Substitutions in a nanobody against a bacterial TPP-binding domain protein

The starting design is a 120-residue nanobody (VHH) with no dependable predicted position on its target, a bacterial thiamine pyrophosphate enzyme TPP-binding domain-containing protein. The target sequence may be just one domain of that protein.

Target sequence: MNRVEALEIWAKYRGDSPAVTGPSFGGRVLYAIAHRPATIYNMELGYPTAVCLGLALSLPSQRVYAVEGDGSMLAGLATLTTIGRYQPENLVILVIDNRAYVTTGSIPSATSAGTDLVAIAKGAGIAEAHRTTDPAELDRVMARAATEKGPFFIVASIEQEDMRAVGKSAAMPFDIVESSIRFRRTLEDRGLVPPIWAV

Starting nanobody: QVQLVESGGGVVQPGRSLRLSCAASGFTIRDGRMGWYRQAPGKQRELVASIIVSINYINYADSVKGRFTISRDNSKNTMYLQMNSLKPEDTAVYYCATRLYIDGEIYTYWGQGTQVTVSS

Predicted complex (target, then binder):
Amino acid sequence: MNRVEALEIWAKYRGDSPAVTGPSFGGRVLYAIAHRPATIYNMELGYPTAVCLGLALSLPSQRVYAVEGDGSMLAGLATLTTIGRYQPENLVILVIDNRAYVTTGSIPSATSAGTDLVAIAKGAGIAEAHRTTDPAELDRVMARAATEKGPFFIVASIEQEDMRAVGKSAAMPFDIVESSIRFRRTLEDRGLVPPIWAV
Amino acid sequence: QVQLVESGGGVVQPGRSLRLSCAASGFTIRDGRMGWYRQAPGKQRELVASIIVSINYINYADSVKGRFTISRDNSKNTMYLQMNSLKPEDTAVYYCATRLYIDGEIYTYWGQGTQVTVSS
């Protein structure tokens, strides 16, 4: 399965729901193929899942989606124990596992050395922890994640990618600050959060 | 109006090469996800190669990696598929496609297809 296949399946089930993506490439691909206004892009390494935990607890009527790379999930691994403690039913976590830190020049991550993120998530108390290796398997799990009580922790194993030819600037015209402001205003327009007055 | 027109199909011997072209109109390929698909008789349509043009992100099916190369010429609004070392298994109708994100929805547009036949 490649990254685009995984993100298209995810986007189908995510719909218009609030989402947070990690740094670098996954967010650029998502922006290019299926941008939605309620998306924070370029969240710092290790933080997308933690931010989504806070959103899920604050917005119980909304399903909240995090998209992580395997390196970013490893950097924020401790958050899984907090998710196990609070059992946020509306949280869905997707990890795109290419066994490398793409943002740091594709340095091998711990998953390339045998670290099992699904086993870790289960050990942290997340019962709906799944590994998927093909599009049909991911589709079935995402269909359940979109409607059933979570939290869901889903690993999509993808092929390693050569990132040297990928363009940087034209695909996503705003940074994390701008995407966060647009995200907040989108939730405000939906009546999910109160208006923010400028200070 | 979105239109895609494939060309360059034909009959060739195993081990030879073909180059397919996909001329696009009604949109700029720079803004779209472009792809080559193929459908052999009695089989489902399958992805051969894709490109997200704006970020130069390219994917190939495992069956064609190292033999096929997707490329584009933005000035001619045209995508290409260079097919080297052709095998009988590559025999199919080849389709150009684009996926466009319009008003929050993804729409897929198809060309009419071009026949590629690889036979002794």

Every structure and effect on binding here is a computed estimate, presumably reasonable but never measured. Residues are numbered sequentially along each chain, without an antibody numbering scheme. Each mutant is made from, and compared with, the baseline, meaning the best design so far.

1. Does R30I/Y57D favour or disfavour binding to the target? It is predicted to disfavour binding. The binder loses a positive charge in CDR1 and trades an aromatic ring in CDR2 for a short, acidic side chain. Neither design can be placed reliably on the target, so contacts cannot explain the result, and neither substitution can be blamed alone. The starting design remains the baseline.

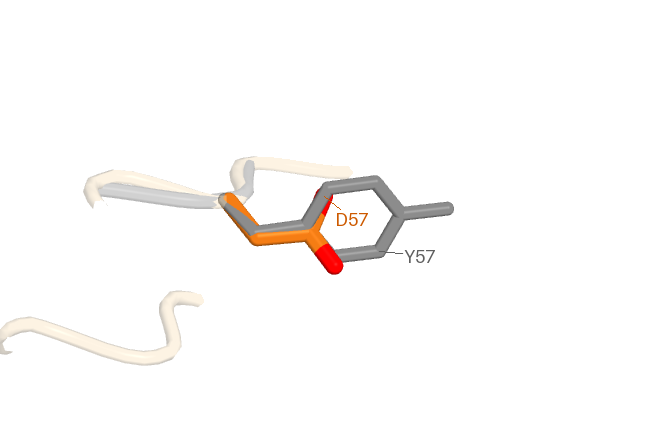
Y57D, with the old binder laid onto the new pose and no target residue near enough to draw; close-ups show the old side chain in gray, the new one in orange and target residues in blue. Throughout, dashed lines are the polar contacts of just the one model drawn; the discussion ignores those that don't recur across predictions.

2. Is the nanobody a worse binder than the baseline after E105G? Yes, it is predicted to bind worse. Replacing the binder's Glu105 with glycine removes a negative charge from CDR3 and gives its backbone more freedom. The pose is uncertain both before and after, which leaves the cause open. The substitution is not kept.

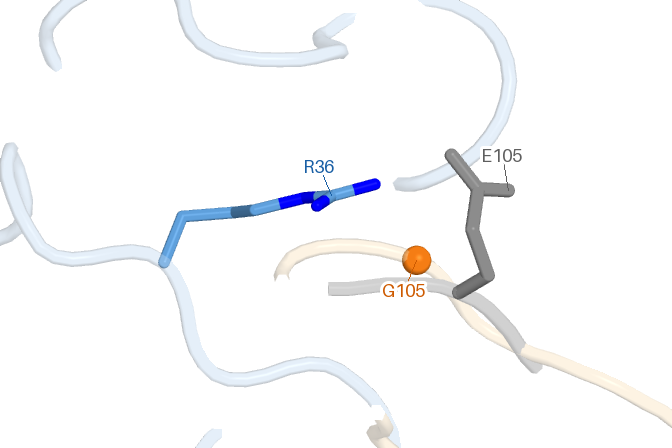
E105G, shown with the target's Arg36.

3. Is binding preserved in the R33Y mutant? In the prediction it is preserved and greatly improved. With Arg33 in CDR1 the binder has no settled position, whereas Tyr33 rests against the target's helical residues Val4 and Ile33. An aromatic ring probably suits these nonpolar side chains better than a flexible, charged arginine, which is costly to take out of water. R33Y is carried forward in the new baseline.

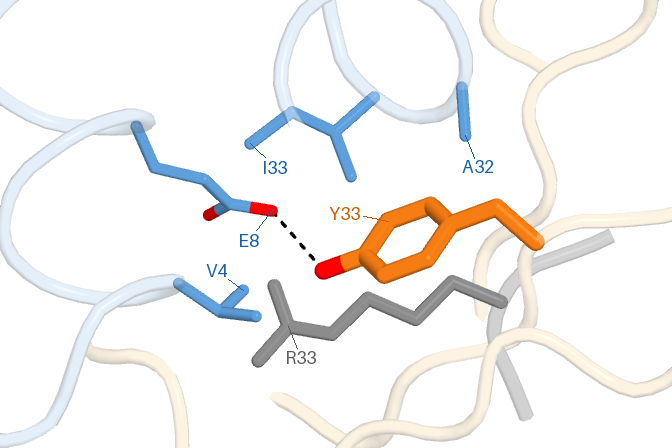
R33Y, shown with the target's Val4, Glu8, Ala32 and Ile33.

4. Does I52A make the nanobody less effective at binding? Yes, it is predicted to be far less effective. The binder's Ile52, in CDR2, lies against Val29 and Ala32 on a target helix, and with alanine there the complex no longer takes a reliable shape. A lone methyl group is probably too short to cover this hydrophobic patch. Ile52 stays.

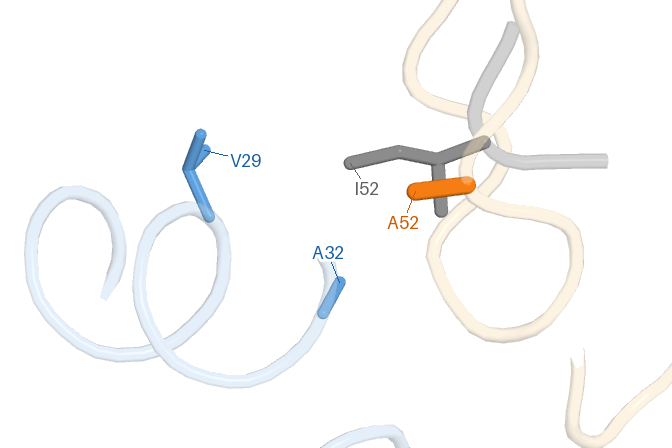
I52A, shown with the target's Val29 and Ala32.

5. How does N56V affect the bound state? The modelled bound state is strongly destabilised. The binder's Asn56, in CDR2, only grazes the target's Ala165, yet the valine mutant has no dependable pose. So light a contact does not explain the loss. One possibility is that asparagine allows a loop conformation that valine, branched close to the backbone, resists. The baseline is unchanged.

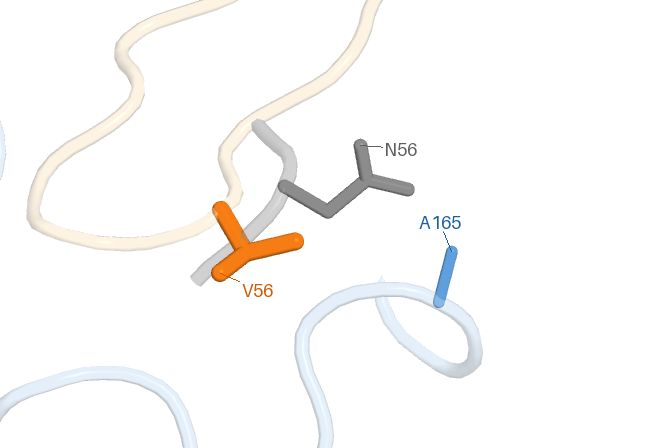
N56V, shown with the target's Ala165.

6. What is the binding outcome of Y57F/N59H? Predicted binding is severely impaired. In the baseline's CDR2, Tyr57 sits against the target's Phe25, Val29, Glu161 and Val166 and hydrogen-bonds to Glu161, while Asn59 meets the target's Asn2 and Val4. The mutant lacks the tyrosine hydroxyl, has a bulkier ring at position 59, and cannot be placed with confidence. Either substitution could be responsible, and neither is kept.

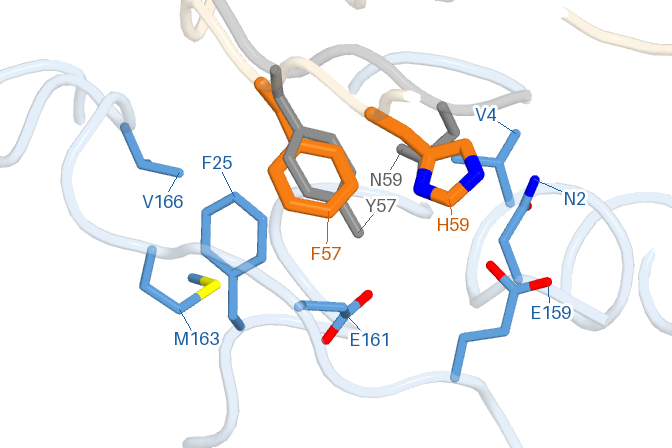
Y57F/N59H, shown with target residues including Asn2, Val4, Phe25, Glu161 and Val166.

7. Does S50M favour or disfavour binding? It strongly disfavours predicted binding. The binder's small Ser50, in CDR2, just brushes the target's Val4, and with methionine the pose becomes uncertain. Although a nonpolar side chain might seem a good partner for valine, there may be no room here for one so long. Ser50 is retained.

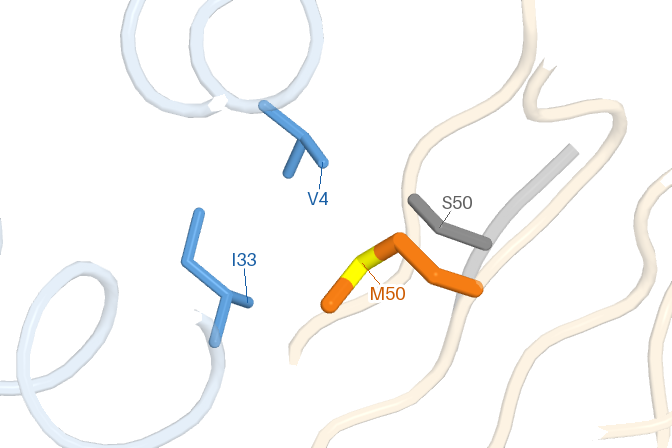
S50M, shown with the target's Val4 and Ile33.

8. Is the Y57H mutant a worse binder than the baseline? Yes, it is expected to bind far worse. The binder's Tyr57 both covers the target's Phe25, Val29 and Val166 and hydrogen-bonds to its Glu161, whereas histidine yields no trustworthy arrangement. The smaller, more polar ring probably cannot do both jobs. This single substitution shows that position 57 matters in its own right, and the baseline keeps tyrosine.

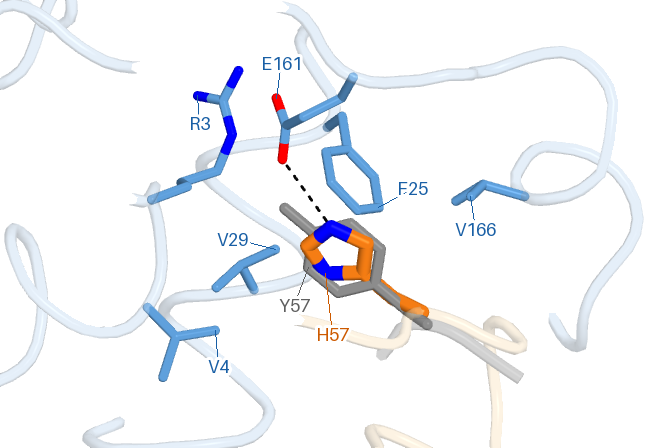
Y57H, shown with the target's Arg3, Val4, Phe25, Val29, Glu161 and Val166.

9. Is binding preserved with I52V? No, predicted binding is reduced. The binder's Val52 still reaches the target's Ala32 but loses isoleucine's contact with Val29. Nearby in CDR2, Ile55 stops resting on the target's Gly167, and Tyr57 exchanges the target's Val166 for Arg3. Valine is one carbon short of isoleucine and costs less than alanine does, which suggests that reach across this patch matters. Ile52 stays.

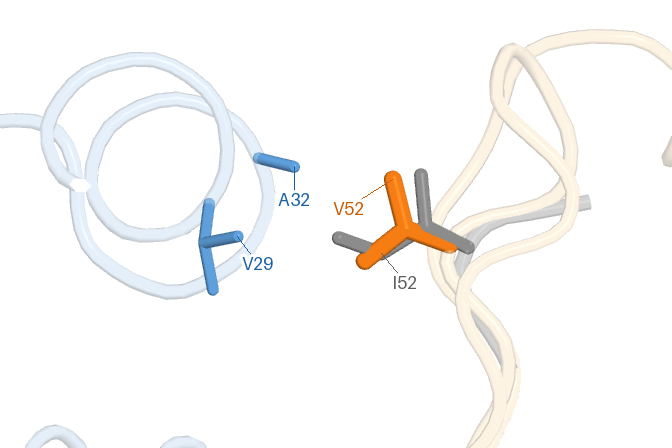
I52V, shown with the target's Val29 and Ala32.

10. Does M34V/D103N make the nanobody less effective at binding? No, it is predicted to be more effective. Neither binder position, 34 in CDR1 or 103 in CDR3, touches the target consistently before or after, and the binder's Tyr33 even loses its contact with the target's Val4. The contacts therefore do not explain the gain. A change in loop support or the loss of a negative charge might contribute, but the two effects cannot be separated. Both substitutions join R33Y in the baseline.

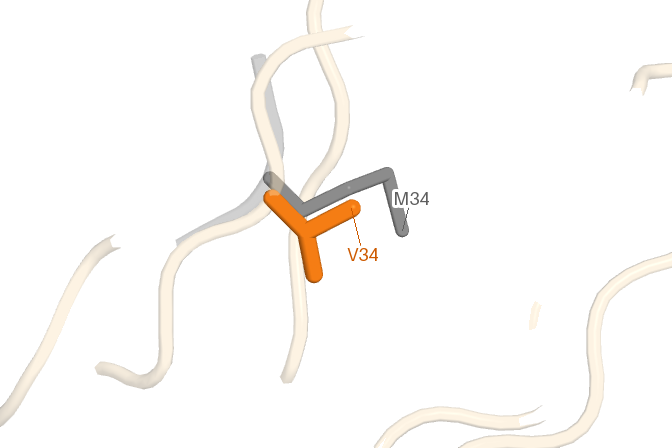
M34V, with no target residue near enough to draw.

11. What does I52W/N56V do to the bound state? It greatly destabilises the computed complex. In the baseline, the binder's Ile52 fits against the target's Val29 and Ala32, and its Asn56 skims the target's Ala165 and Val166. The mutant has no well-defined placement. Tryptophan may be too large for the patch, but N56V alone is already very damaging in an earlier baseline, so tryptophan's share is unknown. The pair is dropped.

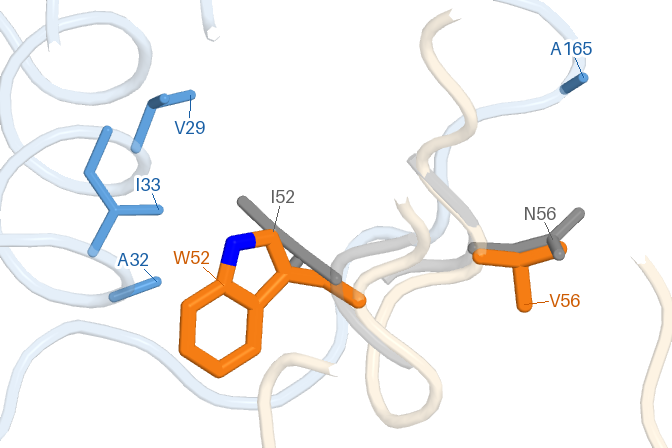
I52W/N56V laid onto the earlier design's pose, shown with the target's Val29, Ala32, Ile33 and Ala165.

12. How does binding fare with I55L? Predicted binding is essentially unchanged. The binder's Ile55, in CDR2, lies against the target's Phe25, Val166 and Gly167, while leucine lies against Phe25 and Arg28. Both make a backbone-to-backbone hydrogen bond with Gly167, and the mutant's Ile52 gains contact with the target's Ile33. The swap is probably tolerated because the backbone bond and the hydrophobic cover on Phe25 survive. With no clear gain, the baseline keeps Ile55.

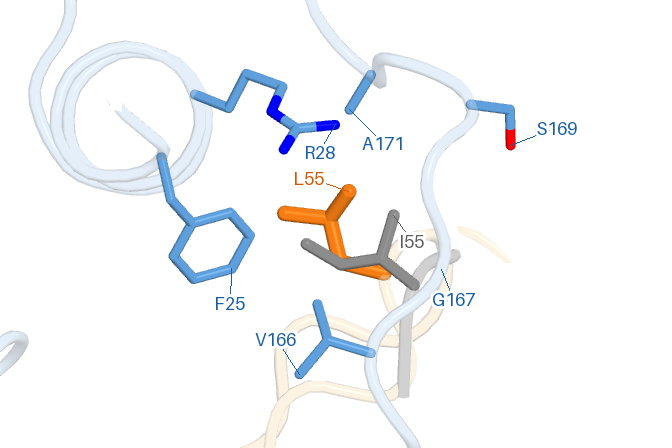
I55L, shown with target residues including Phe25, Arg28, Val166 and Gly167.

13. Does S54R/Y57N favour or disfavour binding? It is predicted to disfavour binding heavily. The binder's Ser54, in light contact with the target's Ser169 and Ala170, becomes a long, charged residue. Its Tyr57 loses the ring that spans the target's Phe25, Val29, Glu161 and Val166, and no reliable pose remains. Given the Y57H result, losing tyrosine may be enough, though arginine's effect is not isolated. Neither CDR2 substitution is kept.

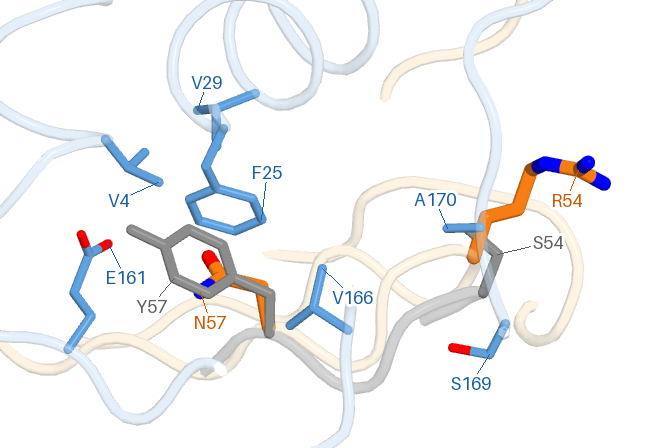
S54R/Y57N, shown with target residues including Phe25, Val29, Glu161, Val166, Ser169 and Ala170.

14. Is the nanobody a worse binder after N56P/Y57F? Yes, its computed binding is far worse. The binder's Phe57 keeps tyrosine's packing partners but loses the hydrogen bond to the target's Glu161. Pro56, like asparagine, only grazes the target's Ala165 and Val166, and now Gly167 too. The binder's Ile55 shifts its packing from the target's Gly167 to Val29. Both mutants containing Y57F fare badly, which suggests a role for the hydroxyl, but each carries another substitution, and here proline may strain CDR2. The baseline stands.

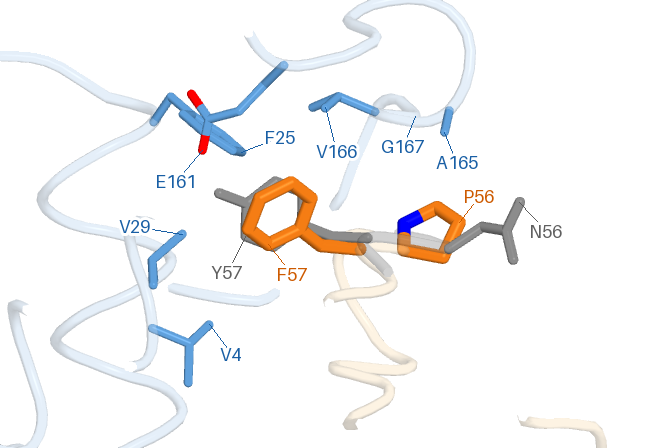
N56P/Y57F, shown with target residues including Phe25, Val29, Glu161, Ala165, Val166 and Gly167.

15. Is binding preserved when E105G is made in the current baseline? It is preserved and improved, according to the prediction. The binder's Glu105 has no lasting target contact, whereas Gly105 lightly touches the target's His35 and the backbone of neighbouring Gly104 hydrogen-bonds to that histidine. The binder's Tyr33 gains a hydrogen bond to the target's Glu8, and its Tyr57 reaches the target's Val4. In exchange, the binder's Ile55 stops packing against the target's Val166 and Gly167, and its Asp62 loses a hydrogen bond to the target's Met1 backbone. Glycine may let CDR3 settle against the target only when the rest of the binder is well seated, which would fit its opposite effect in the starting design. E105G enters the baseline.

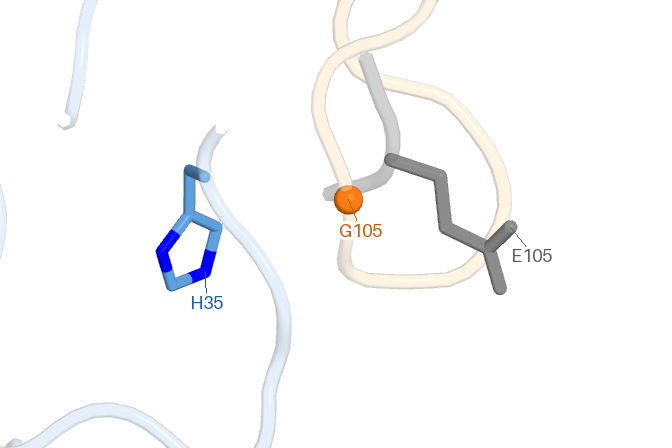
E105G, shown with the target's His35.

16. Does I106M make the nanobody less effective at binding? Yes, it is predicted to be much less effective. The binder's Ile106, in CDR3, nestles against the target's Tyr31, Ala32 and His35, and its backbone hydrogen-bonds to His35 and Arg36. Methionine instead meets the target's Ile33, Ala34 and His35, without those bonds. The binder also loses the bond from Gly104 to His35 and the contact of Tyr107 with Arg36. New contacts from the binder's Tyr33, Tyr57 and Tyr101 to the target's Val4, Arg3 and His35, respectively, do not compensate. Branched isoleucine probably holds CDR3 in alignment better than flexible methionine, and it stays.

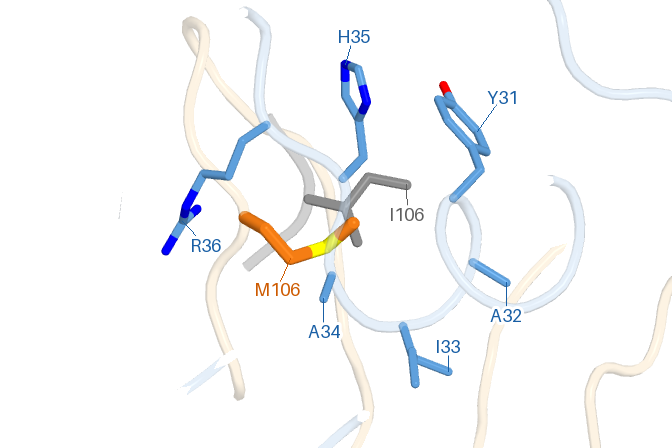
I106M, shown with the target's Tyr31, Ala32, Ile33, Ala34, His35 and Arg36.

17. How would you characterise the impact of Y101K on the bound state? The modelled bound state is destabilised. The binder's Tyr101, in CDR3, makes glancing contact with the target's Tyr31, His35, Phe174 and Arg182, of which lysine keeps only Tyr31. The binder's Ile106 loses the target's Ala32, while its Ile52 gains the target's Ile33. The broad ring may help position CDR3, and a positive charge may be unwelcome near Arg182. Tyr101 is retained.

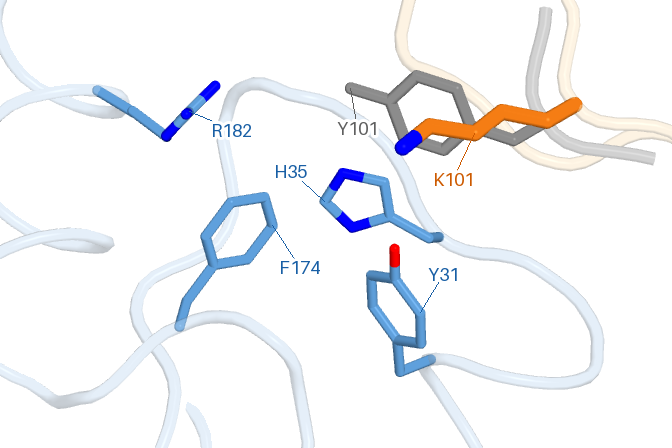
Y101K, shown with the target's Tyr31, His35, Phe174 and Arg182.

The best design overall is mutant 15, which carries R33Y/M34V/D103N/E105G. It is predicted to bind far better than the starting design, and its interface is modelled with moderate confidence.

Final nanobody: QVQLVESGGGVVQPGRSLRLSCAASGFTIRDGYVGWYRQAPGKQRELVASIIVSINYINYADSVKGRFTISRDNSKNTMYLQMNSLKPEDTAVYYCATRLYINGGIYTYWGQGTQVTVSS

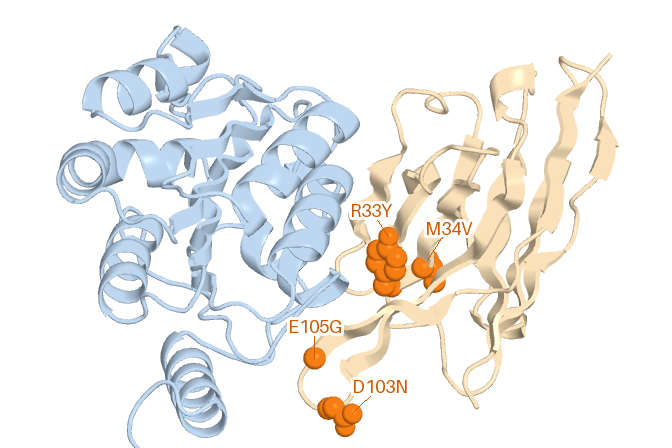
The whole final complex, with the target in pale blue, the binder in pale orange and the side chains that differ from the start as orange spheres.

So what does this target want from a binder? The predictions favour well-fitted aromatic and branched side chains over its nonpolar helical surface. Tyrosine at binder position 33 covers the target's Ile33 and bonds to Glu8, while tyrosine at 57 covers the target's Phe25 and Val29 and bonds to Glu161. Isoleucine suits position 52, against the target's Val29 and Ala32, and position 106, against its Tyr31, Ala32 and His35. Position 55 accepts isoleucine or leucine.

Around that core, the predictions favour backbone hydrogen bonds to the target's loops: from binder positions 54 and 55 to Ser169 and Gly167, and from 104 and 106 to the stretch holding His35 and Arg36. Glycine at 105 helps in a design that already has Tyr33 and the Val34 and Asn103 pair. The final model also has salt bridges from the binder's Arg99 and Lys65 to the target's Glu8 and Glu159, respectively, and contacts from framework residues Tyr37, Leu47 and Tyr60, though no mutant tests these.

The predictions argue against arginine at binder position 33, a shorter side chain at 52, replacing Tyr57, methionine at 50 or 106, valine at 56 and lysine at 101. They also favour caution where contact looks slight, since the binder's Ser50, Asn56 and Tyr101 hardly meet the target, yet the single substitution tried at each lowers predicted binding.